Our target was a plasmid stabilisation system protein from Neisseriaceae, or possibly one domain of it. The site was a helical surface on which leucines and isoleucines lay among acidic side chains, and the binder was a nanobody.

The target sequence: MYKIQFDPFYELELEQILISIITDYTMDYAQKIVQQLDQTIVQLQTFPKMYAVYADVPLYRKFTVAQKYTVFYTVDDEEQVITIVHIFPSMRDLPSLLN

The starting nanobody: QVQLVETGGGLVQPGGSLRLSCTASGFTSSIVRMRWVRQAPGKGLEWLSGILIGFGLTTYADSVKGRFTISRDNAKNTLYLQMNSLQPDDTAVYFCAAQVIIRLGSSRRGHLKDYWGQGTQVTVSS

Folding the sequences together gives this model.
């Protein structure tokens, strides 16, 4: 199974998103978002390429949680490592955020 | 009566270690985030580290990553900062901060309110 690493960018971005969710909605909803993230990330350990390559920046693959948050990750087949690199609210100009 | 009390500061030689504690009491609203912030003499506030309560998500400033570790004991409602490899430029007053959500009336939207401790002095000198 592939190993999961979390990039510091992802950690800071997730913190900001969770605070925003708690502020605008509830703690319970923030916890449900985290549960969906964890479930998907666990699946990636078995199926690292189950989500499509992101055409604008093909180094990345992406998935969406709750139709509102887009997660970008990379797969290193030689080291068998998945790196969770970014999480953003789903936005039209995601390529500029990935530079 | 809301209270944050920092302890564990003191004088330490370069290369030494200290562990700061921050005990939270009197909070009736849920704390969503706790943080460590420092202020060196004549400088502004510098954020060091944070922990998001209920998620175990920790974050660090580049200046302290690898040397400092934030942790929390939920049973004691106490936040810790383990500081290793201390240098003279780590000399500062270290503050604990707690952030809570405030919701008014029937509004679903909340807003964030910060509470601060009085700080504890850390001095790194030969």
């Amino acid at each position: 199974m592939y190993k999961i690493q979390f990039d510091p960018f992802y950690e800071l971005e997730l913190e900001q998103i969770l605070i925003s969710i708690i502020t605008d909605y509830t703690m319970d909803y923030a916890q449900k978002i985290v549960q969906q993230l964890d479930q998907t990330i666990v699946q990636l350990q078995t199926f690292p390429k189950m989500y499509a390559v992101y055409a604008d920046v093909p180094l990345y693959r992406k998935f969406t949680v709750a139709q509102k948050y887009t997660v970008f990750y990379t797969v290193d087949d030689e080291e068998q490592v998945i790196t969770i690199v970014h999480i953003f609210p789903s936005m039209r100009d995601l390529p500029s955020l990935l530079n | 009566q809301v209270q944050l009390v920092e302890t564990g500061g003191g004088l330490v030689q370069p290369g030494g270690s200290l562990r700061l504690s921050c005990t939270a009491s009197g909070f009736t609203s849920s704390i969503v985030r706790m943080r460590w912030v420092r202020q060196a003499p004549g400088k502004g506030l510098e954020w060091l580290s944070g922990i998001l309560i209920g998620f175990g998500l920790t974050t660090y400033a580049d200046s302290v990553k690898g040397r400092f570790t934030i942790s929390r004991d939920n049973a004691k409602n106490t936040l810790y900062l383990q500081m290793n490899s201390l240098q003279p430029d780590d000399t500062a007053v270290y503050f604990c901060a707690a952030q809570v959500i405030i919701r008014l009336g029937s509004s679903r939207r909340g807003h964030l309110k910060d509470y601060w401790g009085q700080g504890t002095q850390v001095t790194v000198s030969s």

Every structure and every verdict on binding here came from computation, with nothing measured. Residues are numbered sequentially along each chain, not by an antibody scheme.

At the start, the binder's CDR1 lay against target Glu15 and Ile19, CDR2 spread from Glu11 to Val34, and CDR3 met the stretch from Ile22 to Tyr25. Each design put one mutation into the best sequence so far, which we'll call the baseline.

## Design 1: p.Arg103Tyr

In the p.Arg103Tyr variant, the binder's predicted hold on the target was about the same. Arg103, in CDR3, had hydrogen-bonded to the backbone of target Ile22 and Tyr25, whereas tyrosine found no lasting contact. The contacts didn't explain why that loss was tolerated. The starting sequence remained the baseline.

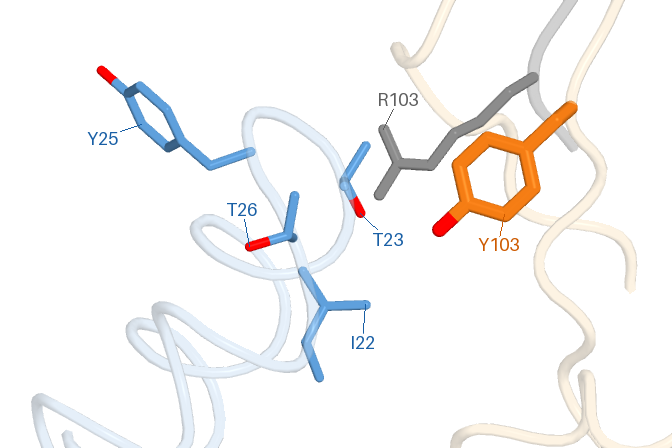
Here is p.Arg103Tyr, with the old side chain in gray, the new one in orange, and target Ile22, Thr23, Tyr25 and Thr26 in blue. These views use one predicted model apiece and draw its polar contacts as dashes; the text follows the consensus of the predictions, so the two can differ.

## Design 2: p.Ile53Arg

With p.Ile53Arg, predicted binding held steady. This CDR2 position only grazed target Met27, whether it carried isoleucine or arginine, which suggested it was peripheral enough to accept a charge. Binder Trp47 picked up a contact with target Leu12, to no clear benefit, and the mutation wasn't kept.

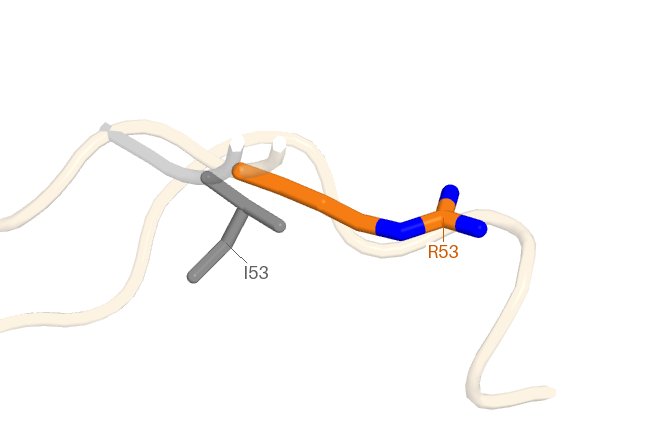
This is p.Ile53Arg, with no target residue near enough to draw.

## Design 3: p.Arg103Asn

Next came p.Arg103Asn, and the result was a looser predicted binder than the baseline. Arginine had reached the backbone of target Ile22 and Tyr25. Asparagine can donate hydrogen bonds too, though it is much shorter and uncharged. This variant couldn't be placed reliably on the target, and since tyrosine had given up the same bonds harmlessly, their loss alone wasn't an explanation.

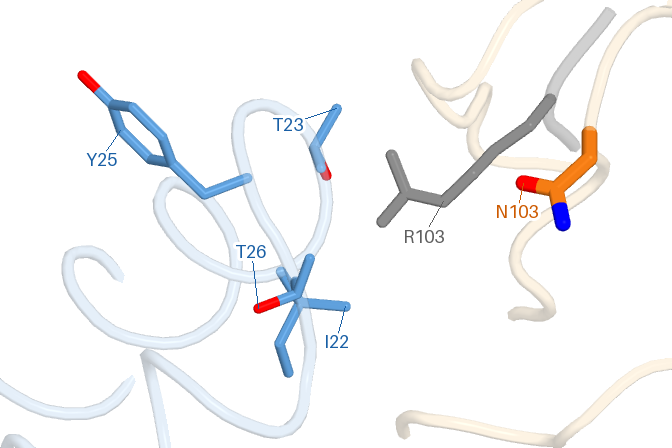
Here p.Arg103Asn appears beside target Ile22, Thr23, Tyr25 and Thr26.

## Design 4: p.Gln99Asp

Basically, p.Gln99Asp pushed predicted binding upward. Gln99, in CDR3, had only brushed target Ile19, and aspartate made no persistent contact of its own. Further along the loop, however, binder Arg103 gained a hydrogen bond to the backbone of target Thr23. The benefit may therefore have been indirect, with the shorter, acidic side chain changing how the loop sat. This design became the baseline.

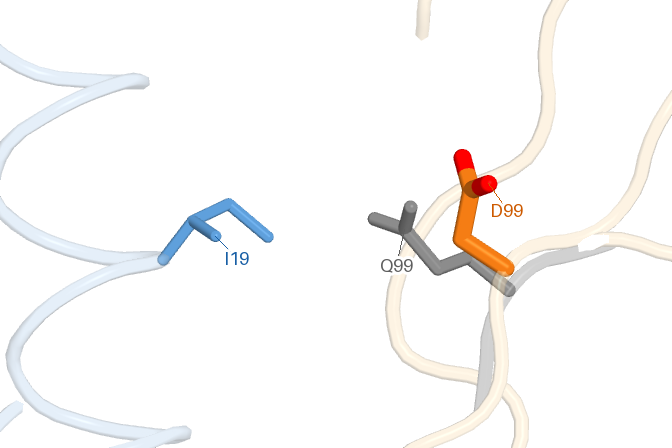
The close-up shows p.Gln99Asp with target Ile19.

## Design 5: p.Leu52Asp

Consider p.Leu52Asp. Relative to the baseline, the computed affinity was sharply lowered. Leu52, in CDR2, had rested against target Leu18 and Ile19, and with aspartate no dependable arrangement of the complex emerged. A carboxylate pays heavily to leave water, and those hydrocarbon side chains could offer it nothing in return, which was the likely trouble.

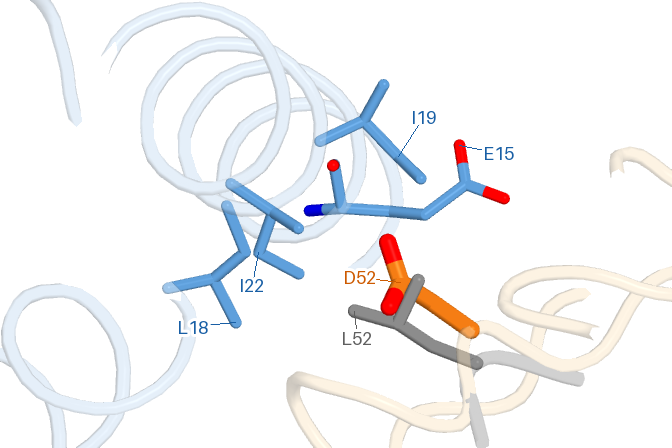
The p.Leu52Asp variant is laid onto the earlier design's pose, beside target Glu15, Leu18, Ile19 and Ile22.

## Design 6: p.Gly54Asn

After p.Gly54Asn, modelled binding of the target improved. Glycine had made no regular contact from this spot in CDR2, while asparagine lay against target Met27. Binder Leu52 also gained contact with target Glu15, and framework Lys65 with target Pro8, although binder Phe55 lost touch with target Ile22. The gain could have come from the new side chain, the wider resettling, or both. Asn54 joined Asp99 in the baseline.

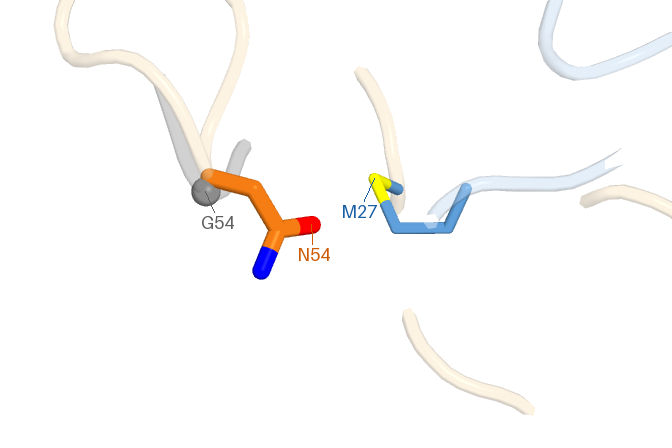
Here p.Gly54Asn is drawn with target Met27.

## Design 7: p.Leu104Glu

In the p.Leu104Glu variant, the binder's hold was predicted to be stronger. Neither leucine nor glutamate at this CDR3 position kept up any contact with the target, so the contacts didn't explain the result. Perhaps glutamate suited the solvent better, or steadied an arginine-rich loop. The baseline now carried Asn54, Asp99 and Glu104.

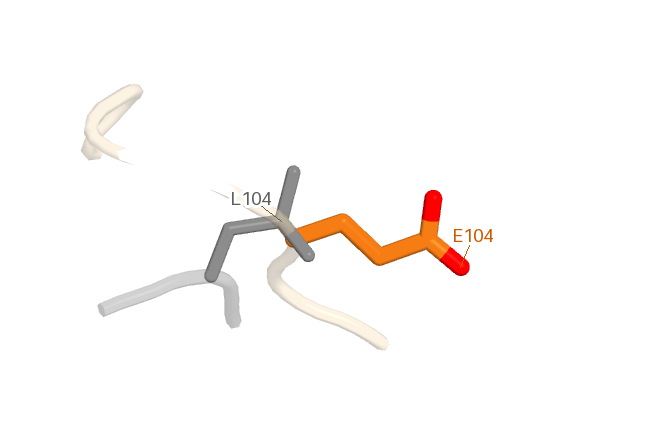
This view shows p.Leu104Glu, with no target residue within drawing range.

## Design 8: p.Leu57Ala

With p.Leu57Ala, computed binding weakened. Leu57, in CDR2, had leaned on target Leu14 and Glu15, and alanine no longer engaged either. Remember that even glutamate has a hydrocarbon stem for a leucine to lie against. A lone methyl group was probably too short to cover that surface, and leucine stayed.

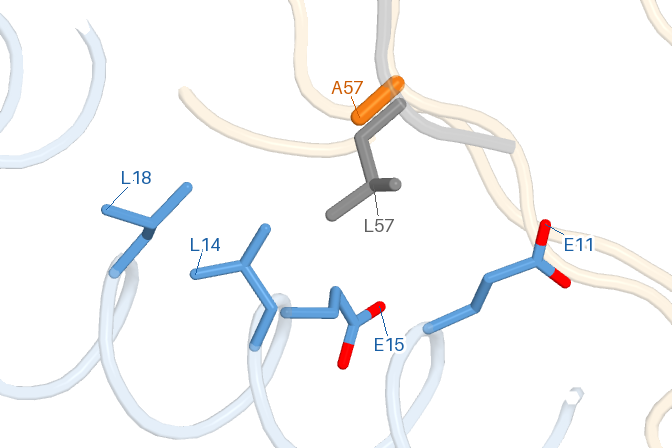
Target Glu11, Leu14, Glu15 and Leu18 are shown around p.Leu57Ala.

## Design 9: p.Arg109Tyr

The mutation here was p.Arg109Tyr, and it gave a far looser predicted binder than the baseline. Arg109, in CDR3, had formed a salt bridge with target Asp24. The variant's position on the target was too uncertain to read contacts from. A neutral ring cannot supply a positive charge, so the missing ion pair was a plausible cause.

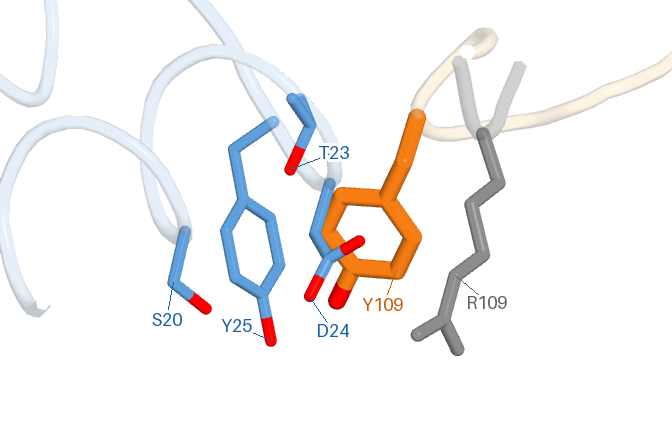
The p.Arg109Tyr variant is overlaid on the earlier design's pose, near target Ser20, Thr23, Asp24 and Tyr25.

## Design 10: p.Leu112Tyr

Put simply, p.Leu112Tyr pushed expected binding downward. Leu112, in CDR3, had nestled against target Ile19, and tyrosine, although larger, failed to maintain that contact. Its flat ring may have fitted less well than a branched aliphatic group. Binder Leu57 gained packing with target Glu11, and binder Thr59 a hydrogen bond to target Glu15, but these evidently didn't compensate.

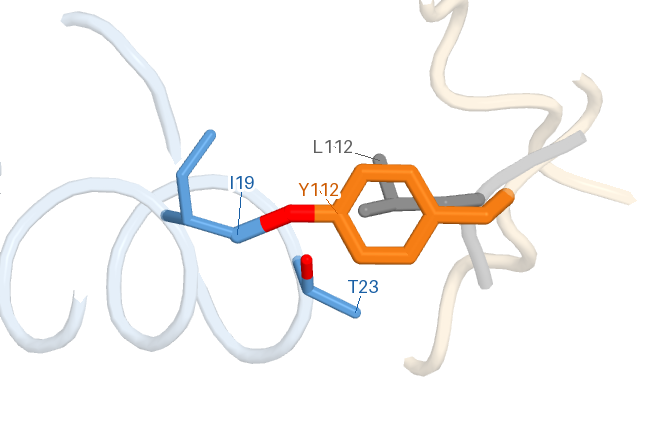
Here is p.Leu112Tyr alongside target Ile19 and Thr23.

## Design 11: p.Leu57Phe

Now consider p.Leu57Phe. Against the baseline, predicted affinity was lowered. Phenylalanine kept leucine's contacts with target Leu14 and Glu15 and added Glu11, but its CDR2 neighbour Phe55 came away from target Leu18. The ring may have won its extra contact at the price of better hydrophobic packing nearby. With alanine apparently too small and phenylalanine too bulky, leucine looked the best fit of those tried.

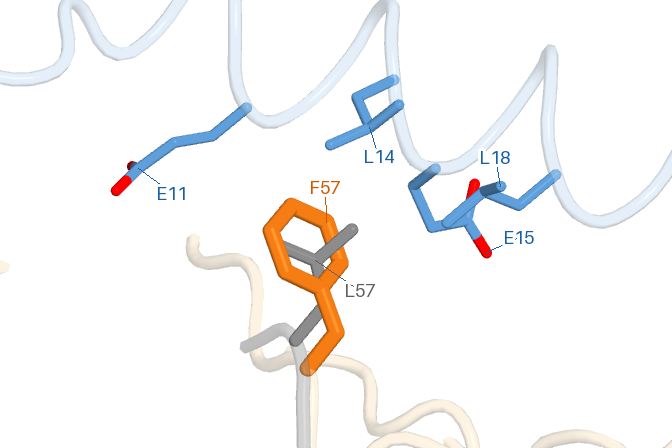
This close-up places p.Leu57Phe among target Glu11, Leu14, Glu15 and Leu18.

## Design 12: p.Arg103Phe

Predicted binding after p.Arg103Phe deteriorated. In this baseline, binder Arg103 hydrogen-bonded to the backbone of target Ile22, Thr23 and Tyr25. Phenylalanine, whose side chain has no donor, merely skimmed Ile22 and Thr23. Tyrosine had been tolerated here, but before the Thr23 bond appeared, so arginine may since have become more valuable. Ring and background both differed, however, so that remained an inference.

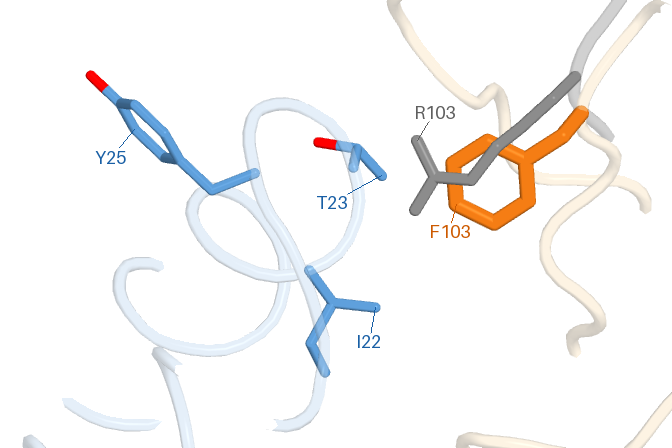
Target Ile22, Thr23 and Tyr25 accompany p.Arg103Phe in this view.

## Design 13: p.Arg103His

In the p.Arg103His variant, the modelled hold on the target was weaker. Histidine kept none of arginine's bonds to the backbone of target Ile22, Thr23 and Tyr25, and settled on no other partner. Being able to hydrogen-bond was apparently insufficient in this baseline without arginine's reach or its broad, charged tip.

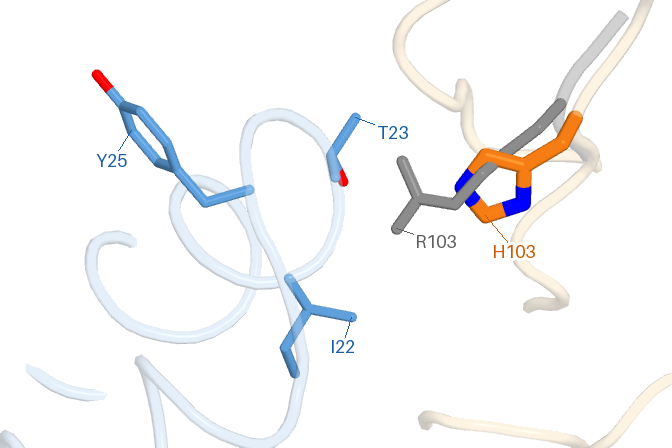
Here p.Arg103His is seen with target Ile22, Thr23 and Tyr25.

## Design 14: p.Gly110Arg

With p.Gly110Arg, predicted binding weakened. Gly110, in CDR3, had made a backbone-to-backbone hydrogen bond with target Thr23. The new arginine bonded to the backbone of target Ile22, Thr23 and Tyr25, while binder Arg103 lost its bonds to Ile22 and Thr23. The two arginines seemed to compete for the same partners, so the new bonds largely replaced existing ones. Glycine stayed.

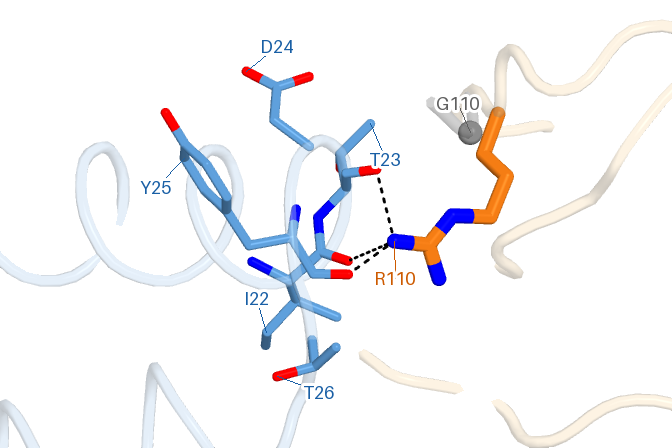
This is p.Gly110Arg beside the target stretch from Ile22 to Thr26.

## Design 15: p.Arg33Ser

Then it was the turn of p.Arg33Ser, which was predicted to bind far more loosely than the baseline. Arg33, in CDR1, had formed a salt bridge with target Glu15 while lying against Ile19. Serine did neither, presumably because it lacked both the charge and the length. Binder Leu52 also lost contact with target Glu15, and a new contact between binder Leu57 and target Glu11 was no rescue.

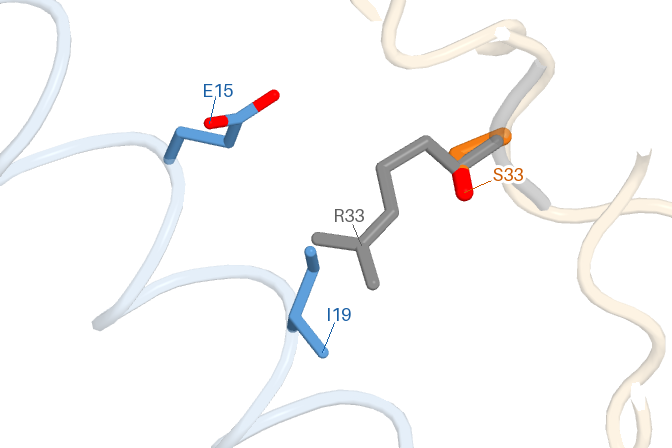
The view shows p.Arg33Ser with target Glu15 and Ile19.

## Design 16: p.Gly110Ser

Basically, p.Gly110Ser pushed computed binding downward. Glycine's main-chain hydrogen bond with target Thr23 gave way to a glancing touch, and binder Arg103 lost its own bond to that residue. Even a small side chain seemed to disturb this part of CDR3, either by taking up room or by restricting the backbone shapes that glycine allows.

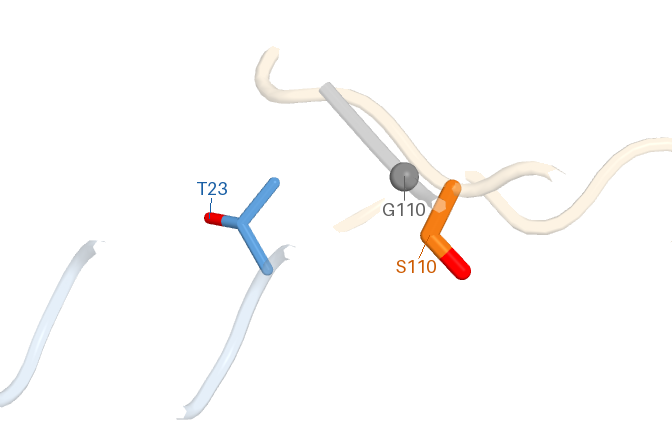
Here p.Gly110Ser appears next to target Thr23.

## Design 17: p.Arg103Asn

Consider p.Arg103Asn again, now alongside Asn54, Asp99 and Glu104. Relative to this baseline, expected affinity was lowered. The bonds to the backbone of target Ile22, Thr23 and Tyr25 disappeared, and asparagine, probably too short, formed nothing stable instead. Binder Leu57 gained contact with target Glu11, but the mutation was unfavorable in both backgrounds.

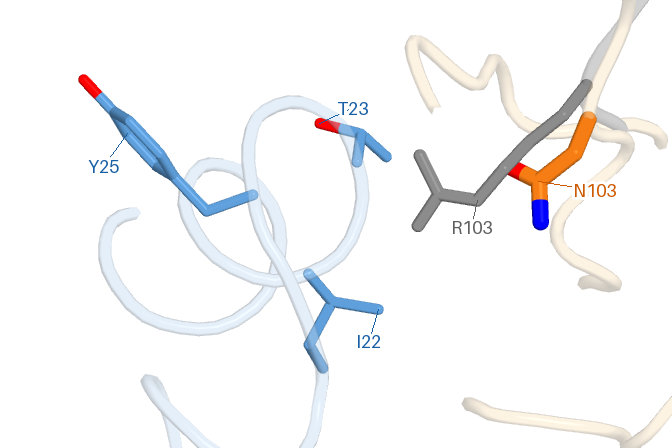
This close-up shows p.Arg103Asn with target Ile22, Thr23 and Tyr25.

## Design 18: p.Gly110Thr

After p.Gly110Thr, modelled binding deteriorated severely. Threonine did hydrogen-bond to the backbone of target Thr23, in place of glycine's main-chain pairing, but binder Arg103 lost its bonds to target Ile22 and Thr23. Arginine, serine and threonine here had each cost Arg103 its Thr23 bond. Threonine branches right beside the backbone, which may be why it was the hardest to accommodate.

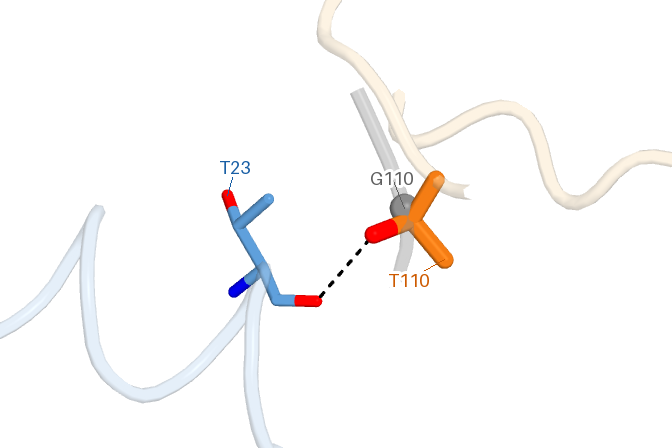
Target Thr23 is drawn beside p.Gly110Thr.

## Design 19: p.Arg33Asn

In the p.Arg33Asn variant, the predicted hold was far weaker. Asparagine lost the salt bridge with target Glu15 and scarcely reached Ile19. Binder Leu52 parted from Glu15 too, and binder Lys65 lost its salt bridge with target Glu11, although binder Val32 gained contact with target Ile22. As with serine, a short, neutral side chain seemed unable to replace arginine's combination of charge and packing.

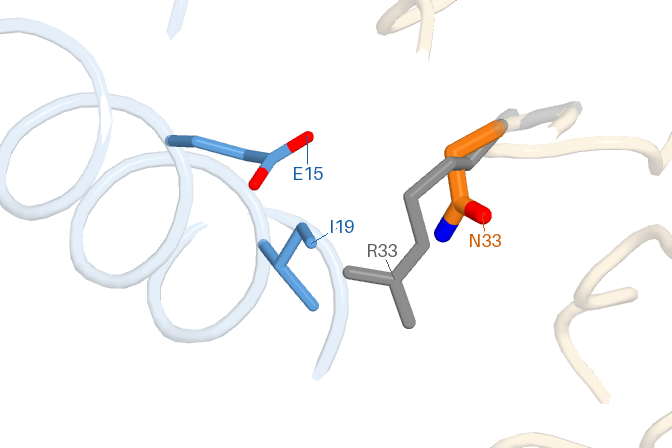
Here is p.Arg33Asn together with target Glu15 and Ile19.

## The overall picture

The best of the series was design 7, carrying p.Gly54Asn, p.Gln99Asp and p.Leu104Glu. It was predicted to bind far better than the start, and its interface was modelled with confidence.

Its sequence: QVQLVETGGGLVQPGGSLRLSCTASGFTSSIVRMRWVRQAPGKGLEWLSGILINFGLTTYADSVKGRFTISRDNAKNTLYLQMNSLQPDDTAVYFCAADVIIREGSSRRGHLKDYWGQGTQVTVSS

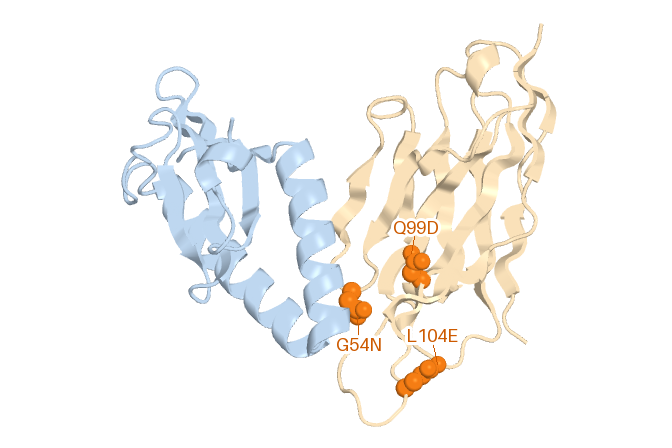
The whole final complex is shown with the target in pale blue, the binder in pale orange, and the side chains that differ from the start as orange spheres.

So what did this target want? First, the predictions favored long, positive side chains opposite its acids: binder Arg33 at target Glu15, and binder Arg109 at target Asp24. Every replacement tried there was very costly. Framework Lys65 paired with target Glu11 as well, though it was never varied.

Second, they favored well-fitted hydrophobic packing, with binder Leu52 on target Leu18 and Ile19, binder Leu57 on target Leu14 and Glu15, and binder Leu112 on target Ile19. The binder's Phe55, Thr59 and Ile101 supplied further, untested packing, and its Asn54 added a contact with target Met27.

Third, they favored a CDR3 that engaged the target's backbone around Thr23, through arginine at 103 and glycine at 110, although tyrosine at 103 was tolerated in the starting sequence. Acidic residues at binder positions 99 and 104 helped without lasting contacts of their own.

In the binder, the predictions argued against an acid at 52, shrinking or enlarging Leu57, tyrosine at 112, and every side chain tried at 110. They also gave reason to distrust an added contact, as with Phe57 or Arg110, until you have checked what its neighbours gave up.